Student: The target is a NUDIX hydrolase from Microbacteriaceae: MDADSETLIQRTSNAPWLPPGGTAEVIRRVTPPRPMSLVRVLLRRADTVFCVPRPESGRFDLPTAIASTDDPNGVRAVEDLADRITGTPDGLQFLGAVKNIVVSPADGYVWPTPHAYFGVWTLPTDPIVDGSWLALGSHSELRDRHWYPLVG

The starting binder is: MTKRERLVAVAVEALERREGPEAARKLERRILRALRANPDLSDREVFKLILRILGDFAPEGVGYSEVAAVLE

Folding the sequences together gives this model.
């Protein structure tokens, strides 16, 4: 893939978790798009990925951080996240994102319109924090995560 | 059941399906606390508050259509 073109992996039209008419896509790109709302790091060991509990729910997800508006491609956020999880940002590579397409502002929807991105970067380094290595595959606990099609 | 009680119930049920019963109980407590702190909100303002709190539990989104359907 070249010239920052997007490859569509999955599209959900009229996604029920988005305002009416909203579309969610899972995309691959060479470079992180703007505006980046949230970043994740994907640490992979064979067919498992490193996860930590979400702060509010306690359910497992990839390590995650919010990208601030002065960091529109999320690179600062993901480098800080990588440093916290593995001790280094070295080796980060952008994999892809969940892309929300919500044409206009809607009550209760806090992300940018018409596009918001929730990016995933790969990182080859072992974690230095506690967590769990969760299996991938069709019966994975993670299969309902919006980013999951990226790991297929 | 009042409209705002239904808004809360539907949001809590949606999160439960996604994140389990413990997350749903935490969500309900946080929503009810916020409503007690803001007793004069309209139903539309309650809707927005619920969706914002839901986003803390599931930032990518959960339950928007189900909760919005109650408001209509």
């Amino acid at each position: 893939m070249d010239a920052d073109s997007e490859t569509l992996i999955q599209r959900t039209s009229n996604a029920p978790w988005l305002p009416p008419g909203g579309t969610a896509e899972v995309i691959r790109r060479v470079t992180p798009p703007r505006p980046m709302s949230l970043v994740r790091v994907l640490l992979r060991r064979a067919d498992t990925v490193f996860c930590v509990p979400r702060p509010e729910s306690g359910r497992f997800d990839l390590p995650t951080a919010i990208a601030s508006t002065d960091d529109p491609n999320g690179v600062r956020a993901v480098e800080d996240l990588a440093d916290r999880i593995t001790g280094t940002p070295d080796g980060l590579q952008f994999l892809g994102a969940v892309k929300n397409i919500v044409v206009s502002p809607a009550d209760g929807y806090v992300w940018p319109t018409p596009h918001a991105y929730f990016g995933v970067w790969t990182l080859p380094t072992d974690p230095i924090v506690d967590g769990s290595w969760l299996a991938l595959g069709s019966h994975s606990e993670l299969r309902d995560r919006h980013w999951y099609p990226l790991v297929g | 059941m009042t409209k705002r009680e239904r808004l809360v119930a539907v949001a809590v049920e949606a999160l439960e399906r996604r994140e389990g019963p413990e997350a749903a109980r935490k969500l309900e407590r946080r929503i009810l606390r916020a409503l007690r702190a803001n007793p004069d909100l309209s139903d539309r303002e309650v809707f927005k508050l619920i969706l914002r709190i839901l986003g803390d539990f599931a930032p990518e989104g959960v339950g928007y259509s189900e909760v919005a359907a109650v408001l209509e």

Tutor: All structures and outcomes here are predicted, not measured.

Student: The first trial is K48R, in binder helix 3, where the lysine rests against target D107. Quick sanity check: predicted gain, loss, or wash?

Tutor: Gain, so this becomes the incumbent, the design that edits build on. R48 keeps the contact and adds a salt bridge to D107, probably because its broad charged tip reaches the carboxylate more readily.

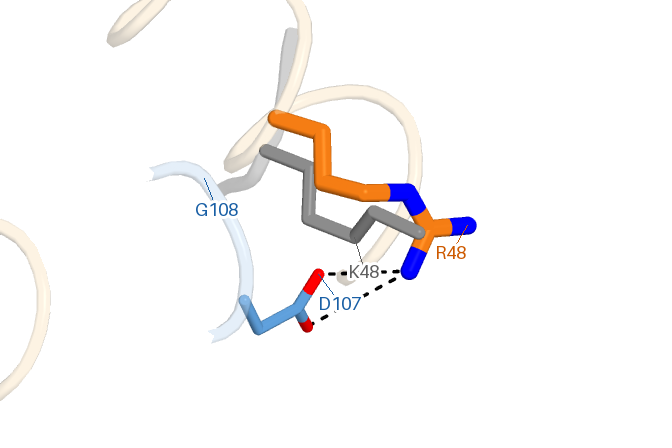
K48R beside target D107 and G108, with the old side chain gray, the new one orange and target residues blue. Here and below, any dashes link polar atoms that lie close in one sampled model; the discussion ignores those that don't recur across predictions.

Student: In R18E/R48K/Y64Q, the arginines start on target D144, H146 and D107, and the tyrosine on target W17 through P20 and D107. Does predicted binding drop?

Tutor: Yes, steeply. K48 manages a salt bridge here, but E18 hardly reaches the target, and Q64 loses target P20 and D107. The missing ring may matter, though no edit is isolated.

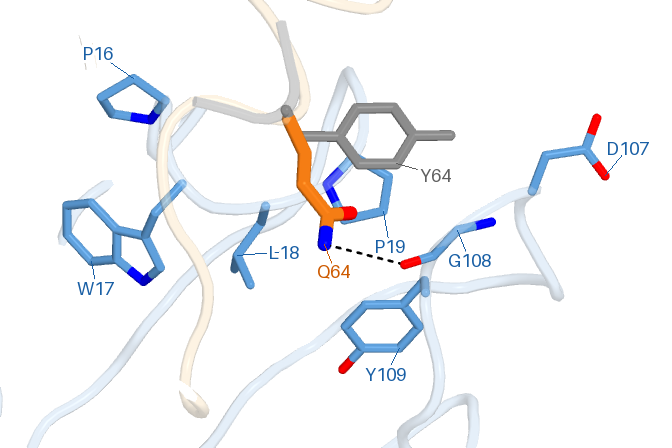
Y64Q beside target P16 through P19 and D107 through Y109.

Student: Binder K26, in helix 2, touches target S57. Does K26R retain less predicted affinity than the incumbent?

Tutor: No, about the same, and it is not kept. R26 adds a hydrogen bond to target E56's backbone, apparently worth little.

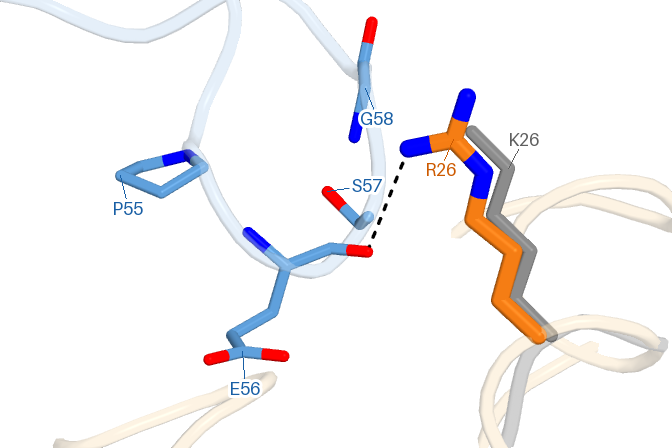
K26R near target P55 through G58.

Student: Binder G61, in the loop, hydrogen-bonds through its backbone to target H146. What does G61F do to the modelled strength of the complex?

Tutor: Weakens it greatly. The ring meets target Y109, V110 and W111, but the H146 bond disappears. The loop probably needs glycine's small size or flexibility to sit properly.

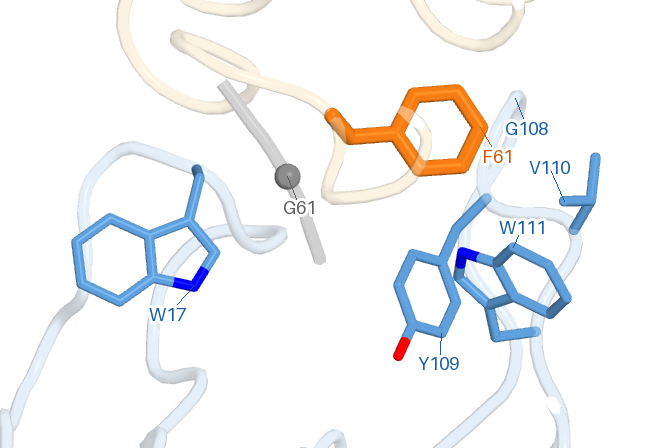
G61F among target W17, Y109, V110 and W111.

Student: Binder G63, in the same loop, only grazes target P16 and W17. Is G63L predicted to bind better, worse, or the same?

Tutor: Much worse. Leucine grazes the same pair, so the contacts don't explain it. Glycine may allow a backbone turn that leucine resists.

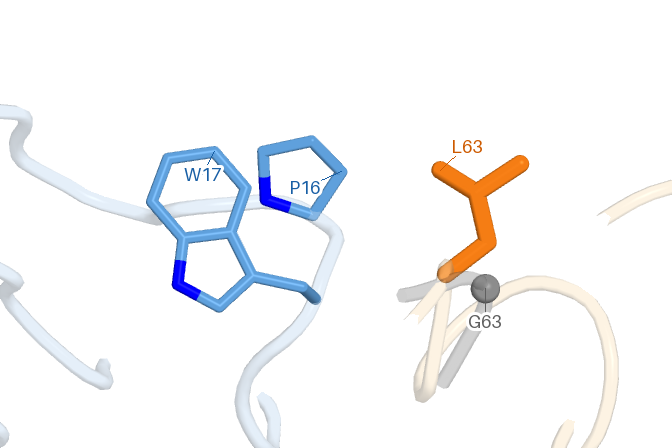
G63L beside target P16 and W17.

Student: Binder E60, also in the loop, pairs with target R40, bonds through its backbone to N100, and lies against V98, F118 and H146. Is E60L a predicted gain, loss, or wash?

Tutor: A large loss. Leucine keeps the packing but loses the salt bridge and hydrogen bond, suggesting this pocket needs charge as well as bulk.

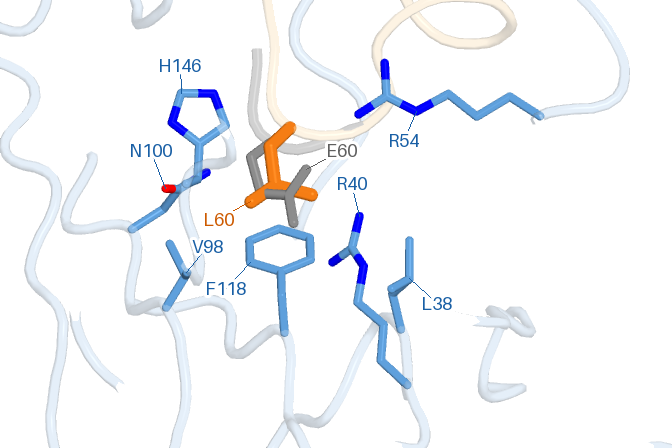
E60L among target R40, V98, N100, F118 and H146.

Student: Binder R18, in helix 1, touches target H146 and bonds to D144's backbone. Judge R18Q: does predicted binding drop?

Tutor: No, it climbs, and R18Q joins the incumbent. Q18 only brushes target R145 and H146, so its contacts don't explain the gain. Removing a positive charge near the target's arginines may help.

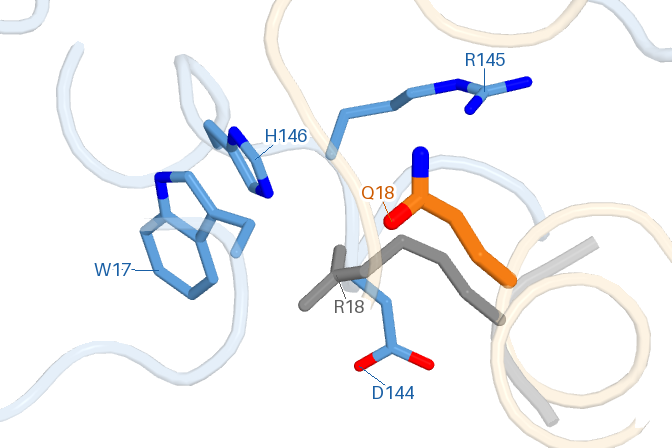
R18Q near target D144, R145 and H146.

Student: Its neighbor E19 forms salt bridges with target R54 and R145, and hydrogen bonds with S57 and R59. Does E19A retain less computed affinity?

Tutor: Yes, far less. Alanine merely rests on target R59, and binder R30 and E60 each lose a salt bridge too. This design seems to depend on that charge network.

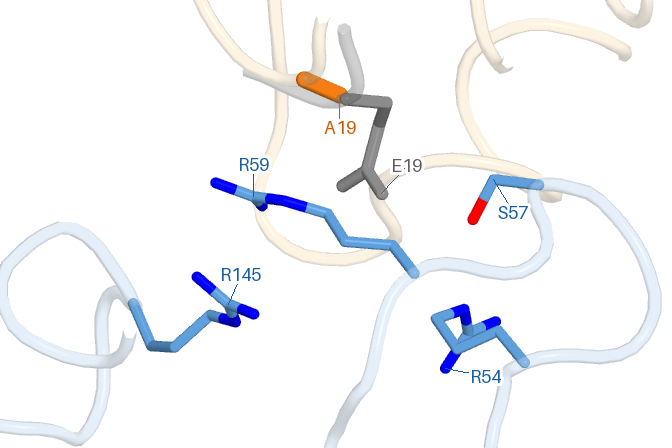
E19A among target R54, S57, R59 and R145.

Student: Binder A23 touches target S57, while binder F47 and E66 skim target D107 and P16, respectively. What does A23L/F47L/E66P do to the complex's predicted strength?

Tutor: Weakens it severely, leaving no reliable pose. Leucine might crowd target S57, or proline might distort helix 4, but the edits can't be separated.

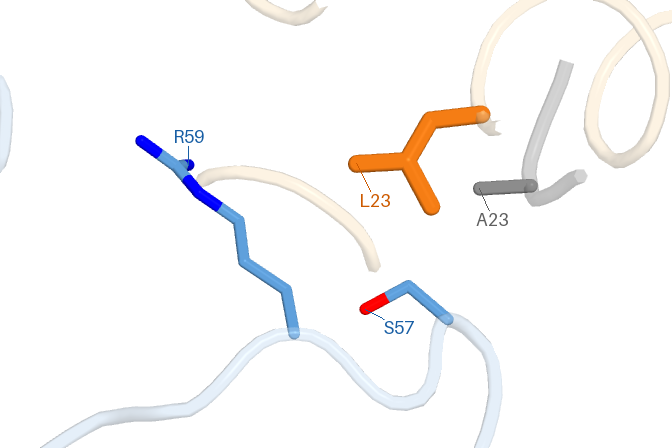
A23L beside target S57 and R59.

Student: Next is E19A/L27A/F57Y. Binder E19 holds those salt bridges, L27 has no steady target contact, and F57, in helix 3, touches target E56 and bonds through its backbone to R54. Is predicted binding better, worse, or the same?

Tutor: Better, and all three edits enter the incumbent. Y57 lies against target S57 and R59, with a backbone bond to R59. A19 makes little contact, but binder D56 now pairs with target R54, and binder Q18 bonds to target H146. Since E19A alone hurts, its companions apparently compensate, perhaps by letting D56 take over from E19.

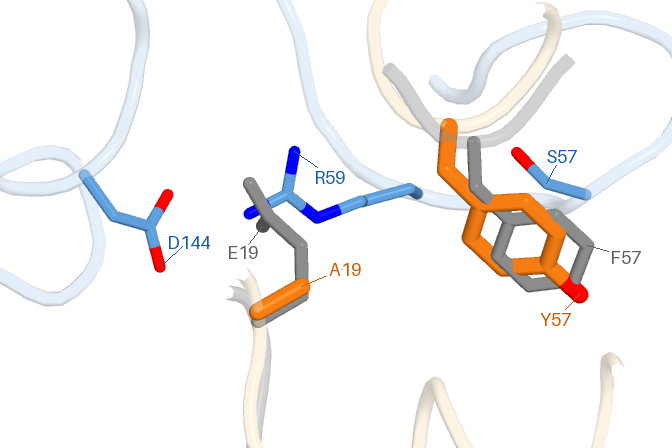
E19A and F57Y near target S57, R59 and D144, with the old binder laid onto the new pose.

Student: Binder A19 skims target R59 and D144, binder F47 skims target D107, and binder E60 pairs with target R40. Quick check on A19M/F47W/E60A: predicted gain, loss, or wash?

Tutor: A large loss, with no dependable placement. Removing E60's charge is a plausible cause, given E60L, though the bulkier replacements may contribute.

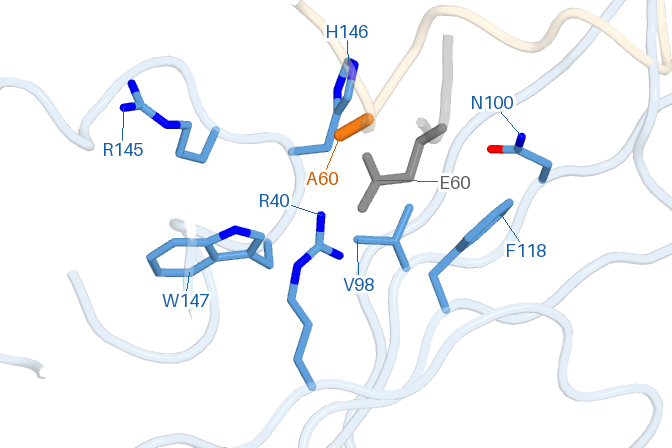
E60A near target R40, F118 and H146, with the variant laid onto the earlier design's pose.

Student: Binder R30, in helix 2, forms a salt bridge with target E56. Judge R30I: does modelled binding drop?

Tutor: No, it holds about steady, and the incumbent stays. Isoleucine scarcely reaches E56, while binder K26 gains a bond to target S57's backbone. That salt bridge looks dispensable.

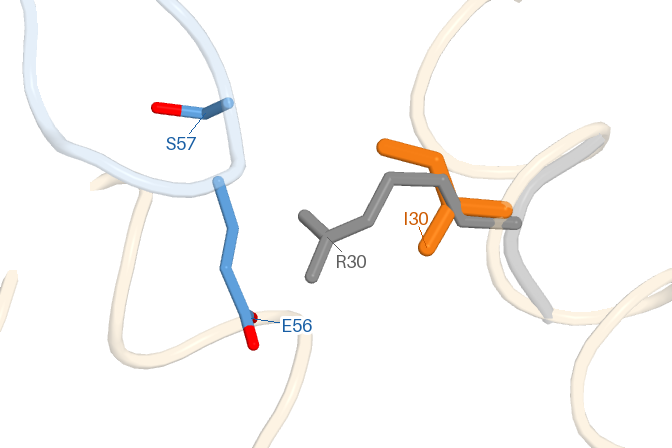
R30I beside target E56 and S57.

Student: Binder Y64, in helix 4, lies against target L18, P19, P20, D107 and Y109, bonding to the backbones of P16 and D107. Does Y64A retain less predicted affinity?

Tutor: Yes, far less, and the pose becomes uncertain. This isolates the tyrosine, whose ring and hydroxyl probably anchor the binder across two target loops that alanine cannot span.

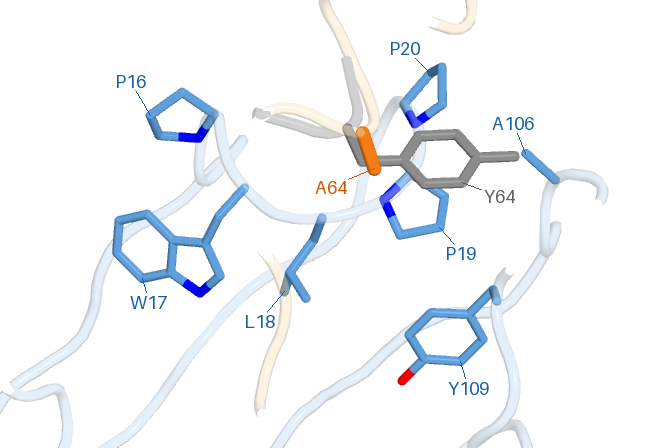
Y64A among target P16 through P20 and Y109.

Student: Binder D56 engages target R54, E56 and S57; binder P59 meets target L38, R54 and W111; and binder E60 pairs with target R40. What does D56N/P59K/E60Y do to the complex's computed strength?

Tutor: Weakens it sharply, with no trustworthy pose. Removing two acids and adding a lysine probably suits these arginines poorly, and losing proline may loosen the loop. No single edit can be blamed.

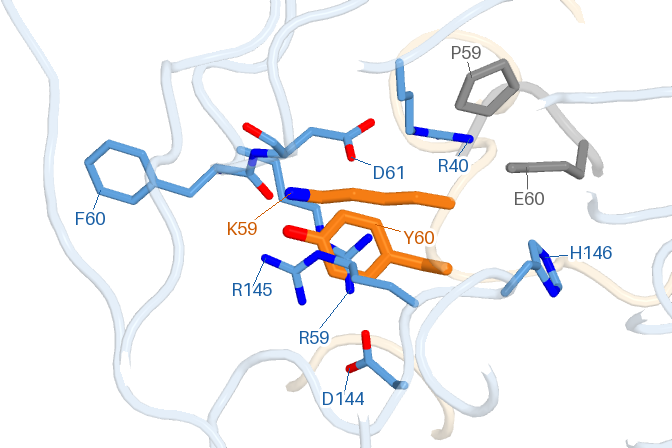
E60Y and P59K near target R40, R59 and H146, with the variant laid onto the earlier design's pose.

Student: Binder Y57 sits against target S57 and R59. Is Y57R expected to bind better, worse, or the same?

Tutor: Much worse, and its placement is unclear. Repulsion from target R59 is a likely reason.

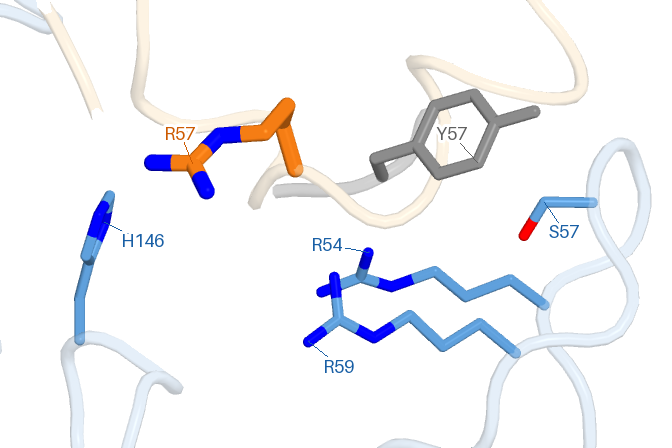
Y57R among target R54, S57, R59 and H146.

Student: Y57E replaces that same tyrosine on target S57 and R59. Predicted gain, loss, or wash?

Tutor: Wash, so tyrosine stays. Glutamate keeps the packing and backbone bond with target R59 and adds a salt bridge to it, perhaps offsetting the lost S57 contact.

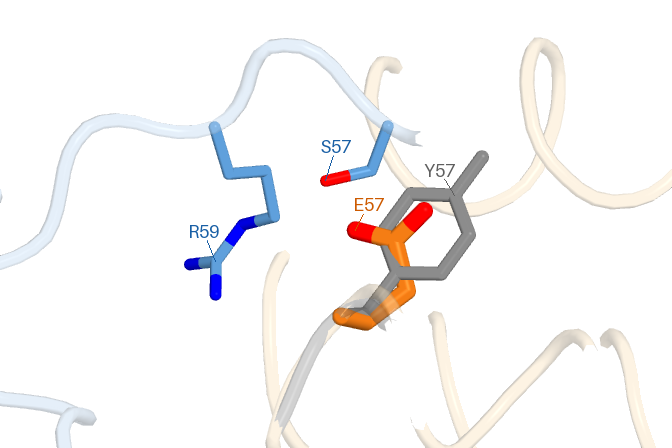
Y57E beside target S57 and R59.

Student: Binder R48 and R52 pair with target D107 and E56, respectively, and binder G63 grazes target P16 and W17. Judge R48E/R52K/G63N: does predicted binding drop?

Tutor: Yes, heavily, and no convincing pose emerges. E48 may repel target D107, and losing G63 may again strain the loop, but their shares are unknown.

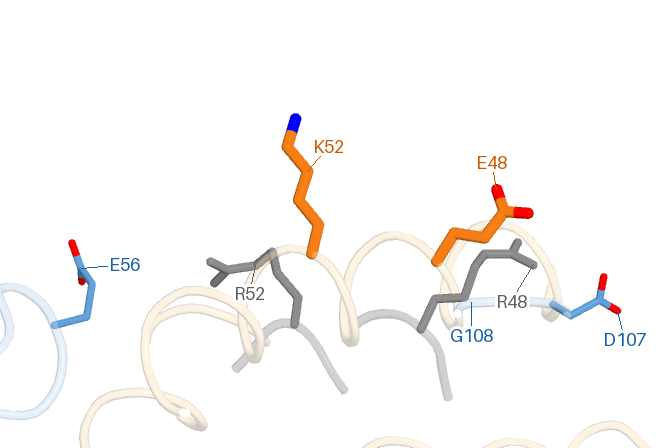
R48E and R52K near target E56, D107 and G108.

Student: Binder A58, in the loop, lightly touches target R59 and H146. Does A58S retain less predicted affinity?

Tutor: No, about the same, and it is not kept. Serine hydrogen-bonds to target H146, but binder D56 loses its salt bridge and bonds to the target backbone. The changes may cancel.

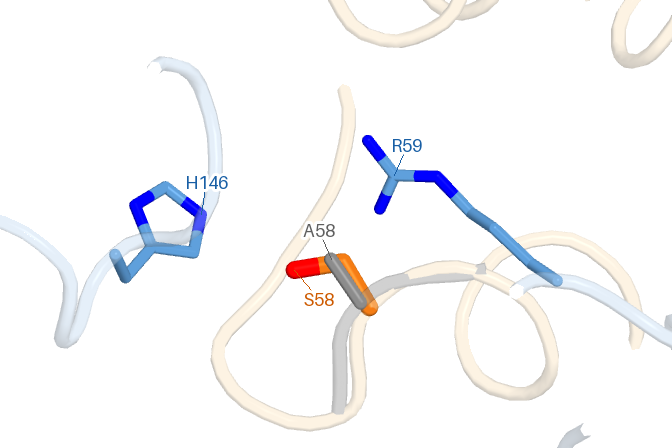
A58S beside target R59 and H146.

Student: Which design comes out best overall?

Tutor: The one carrying R18Q/E19A/L27A/K48R/F57Y. It has a confidently modelled interface and is predicted to bind far better than the start: MTKRERLVAVAVEALERQAGPEAARKAERRILRALRANPDLSDREVFRLILRILGDYAPEGVGYSEVAAVLE

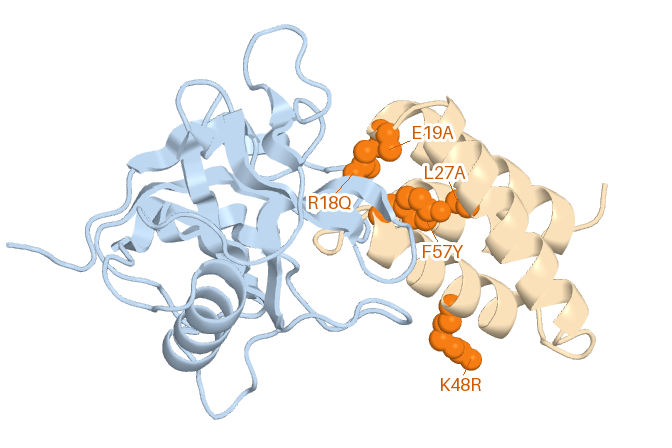
The final complex, with the target pale blue, the binder pale orange and side chains that differ from the start as orange spheres.

Student: What does this target want from a binder?

Tutor: The predictions favor two anchors: glutamate at binder position 60, facing target R40, and tyrosine at 64, spanning the target loops around P19 and D107. Between them, they favor glycines at 61 and 63. Arginine at binder 48 suits target D107, and glutamine beats arginine at 18.

Near target R54 and R59, they favor tyrosine or glutamate at binder 57 and an acid within reach of R54, apparently either E19 or D56. Alanine at 19 succeeds only alongside L27A/F57Y. D56 and P59 look worth keeping, though neither is edited alone.

They disfavor positive charge at binder 57, bulky replacements for the loop glycines, and stripping the charge from 60 or the ring from 64. An extra hydrogen bond from position 26 or 58 brings no predicted gain.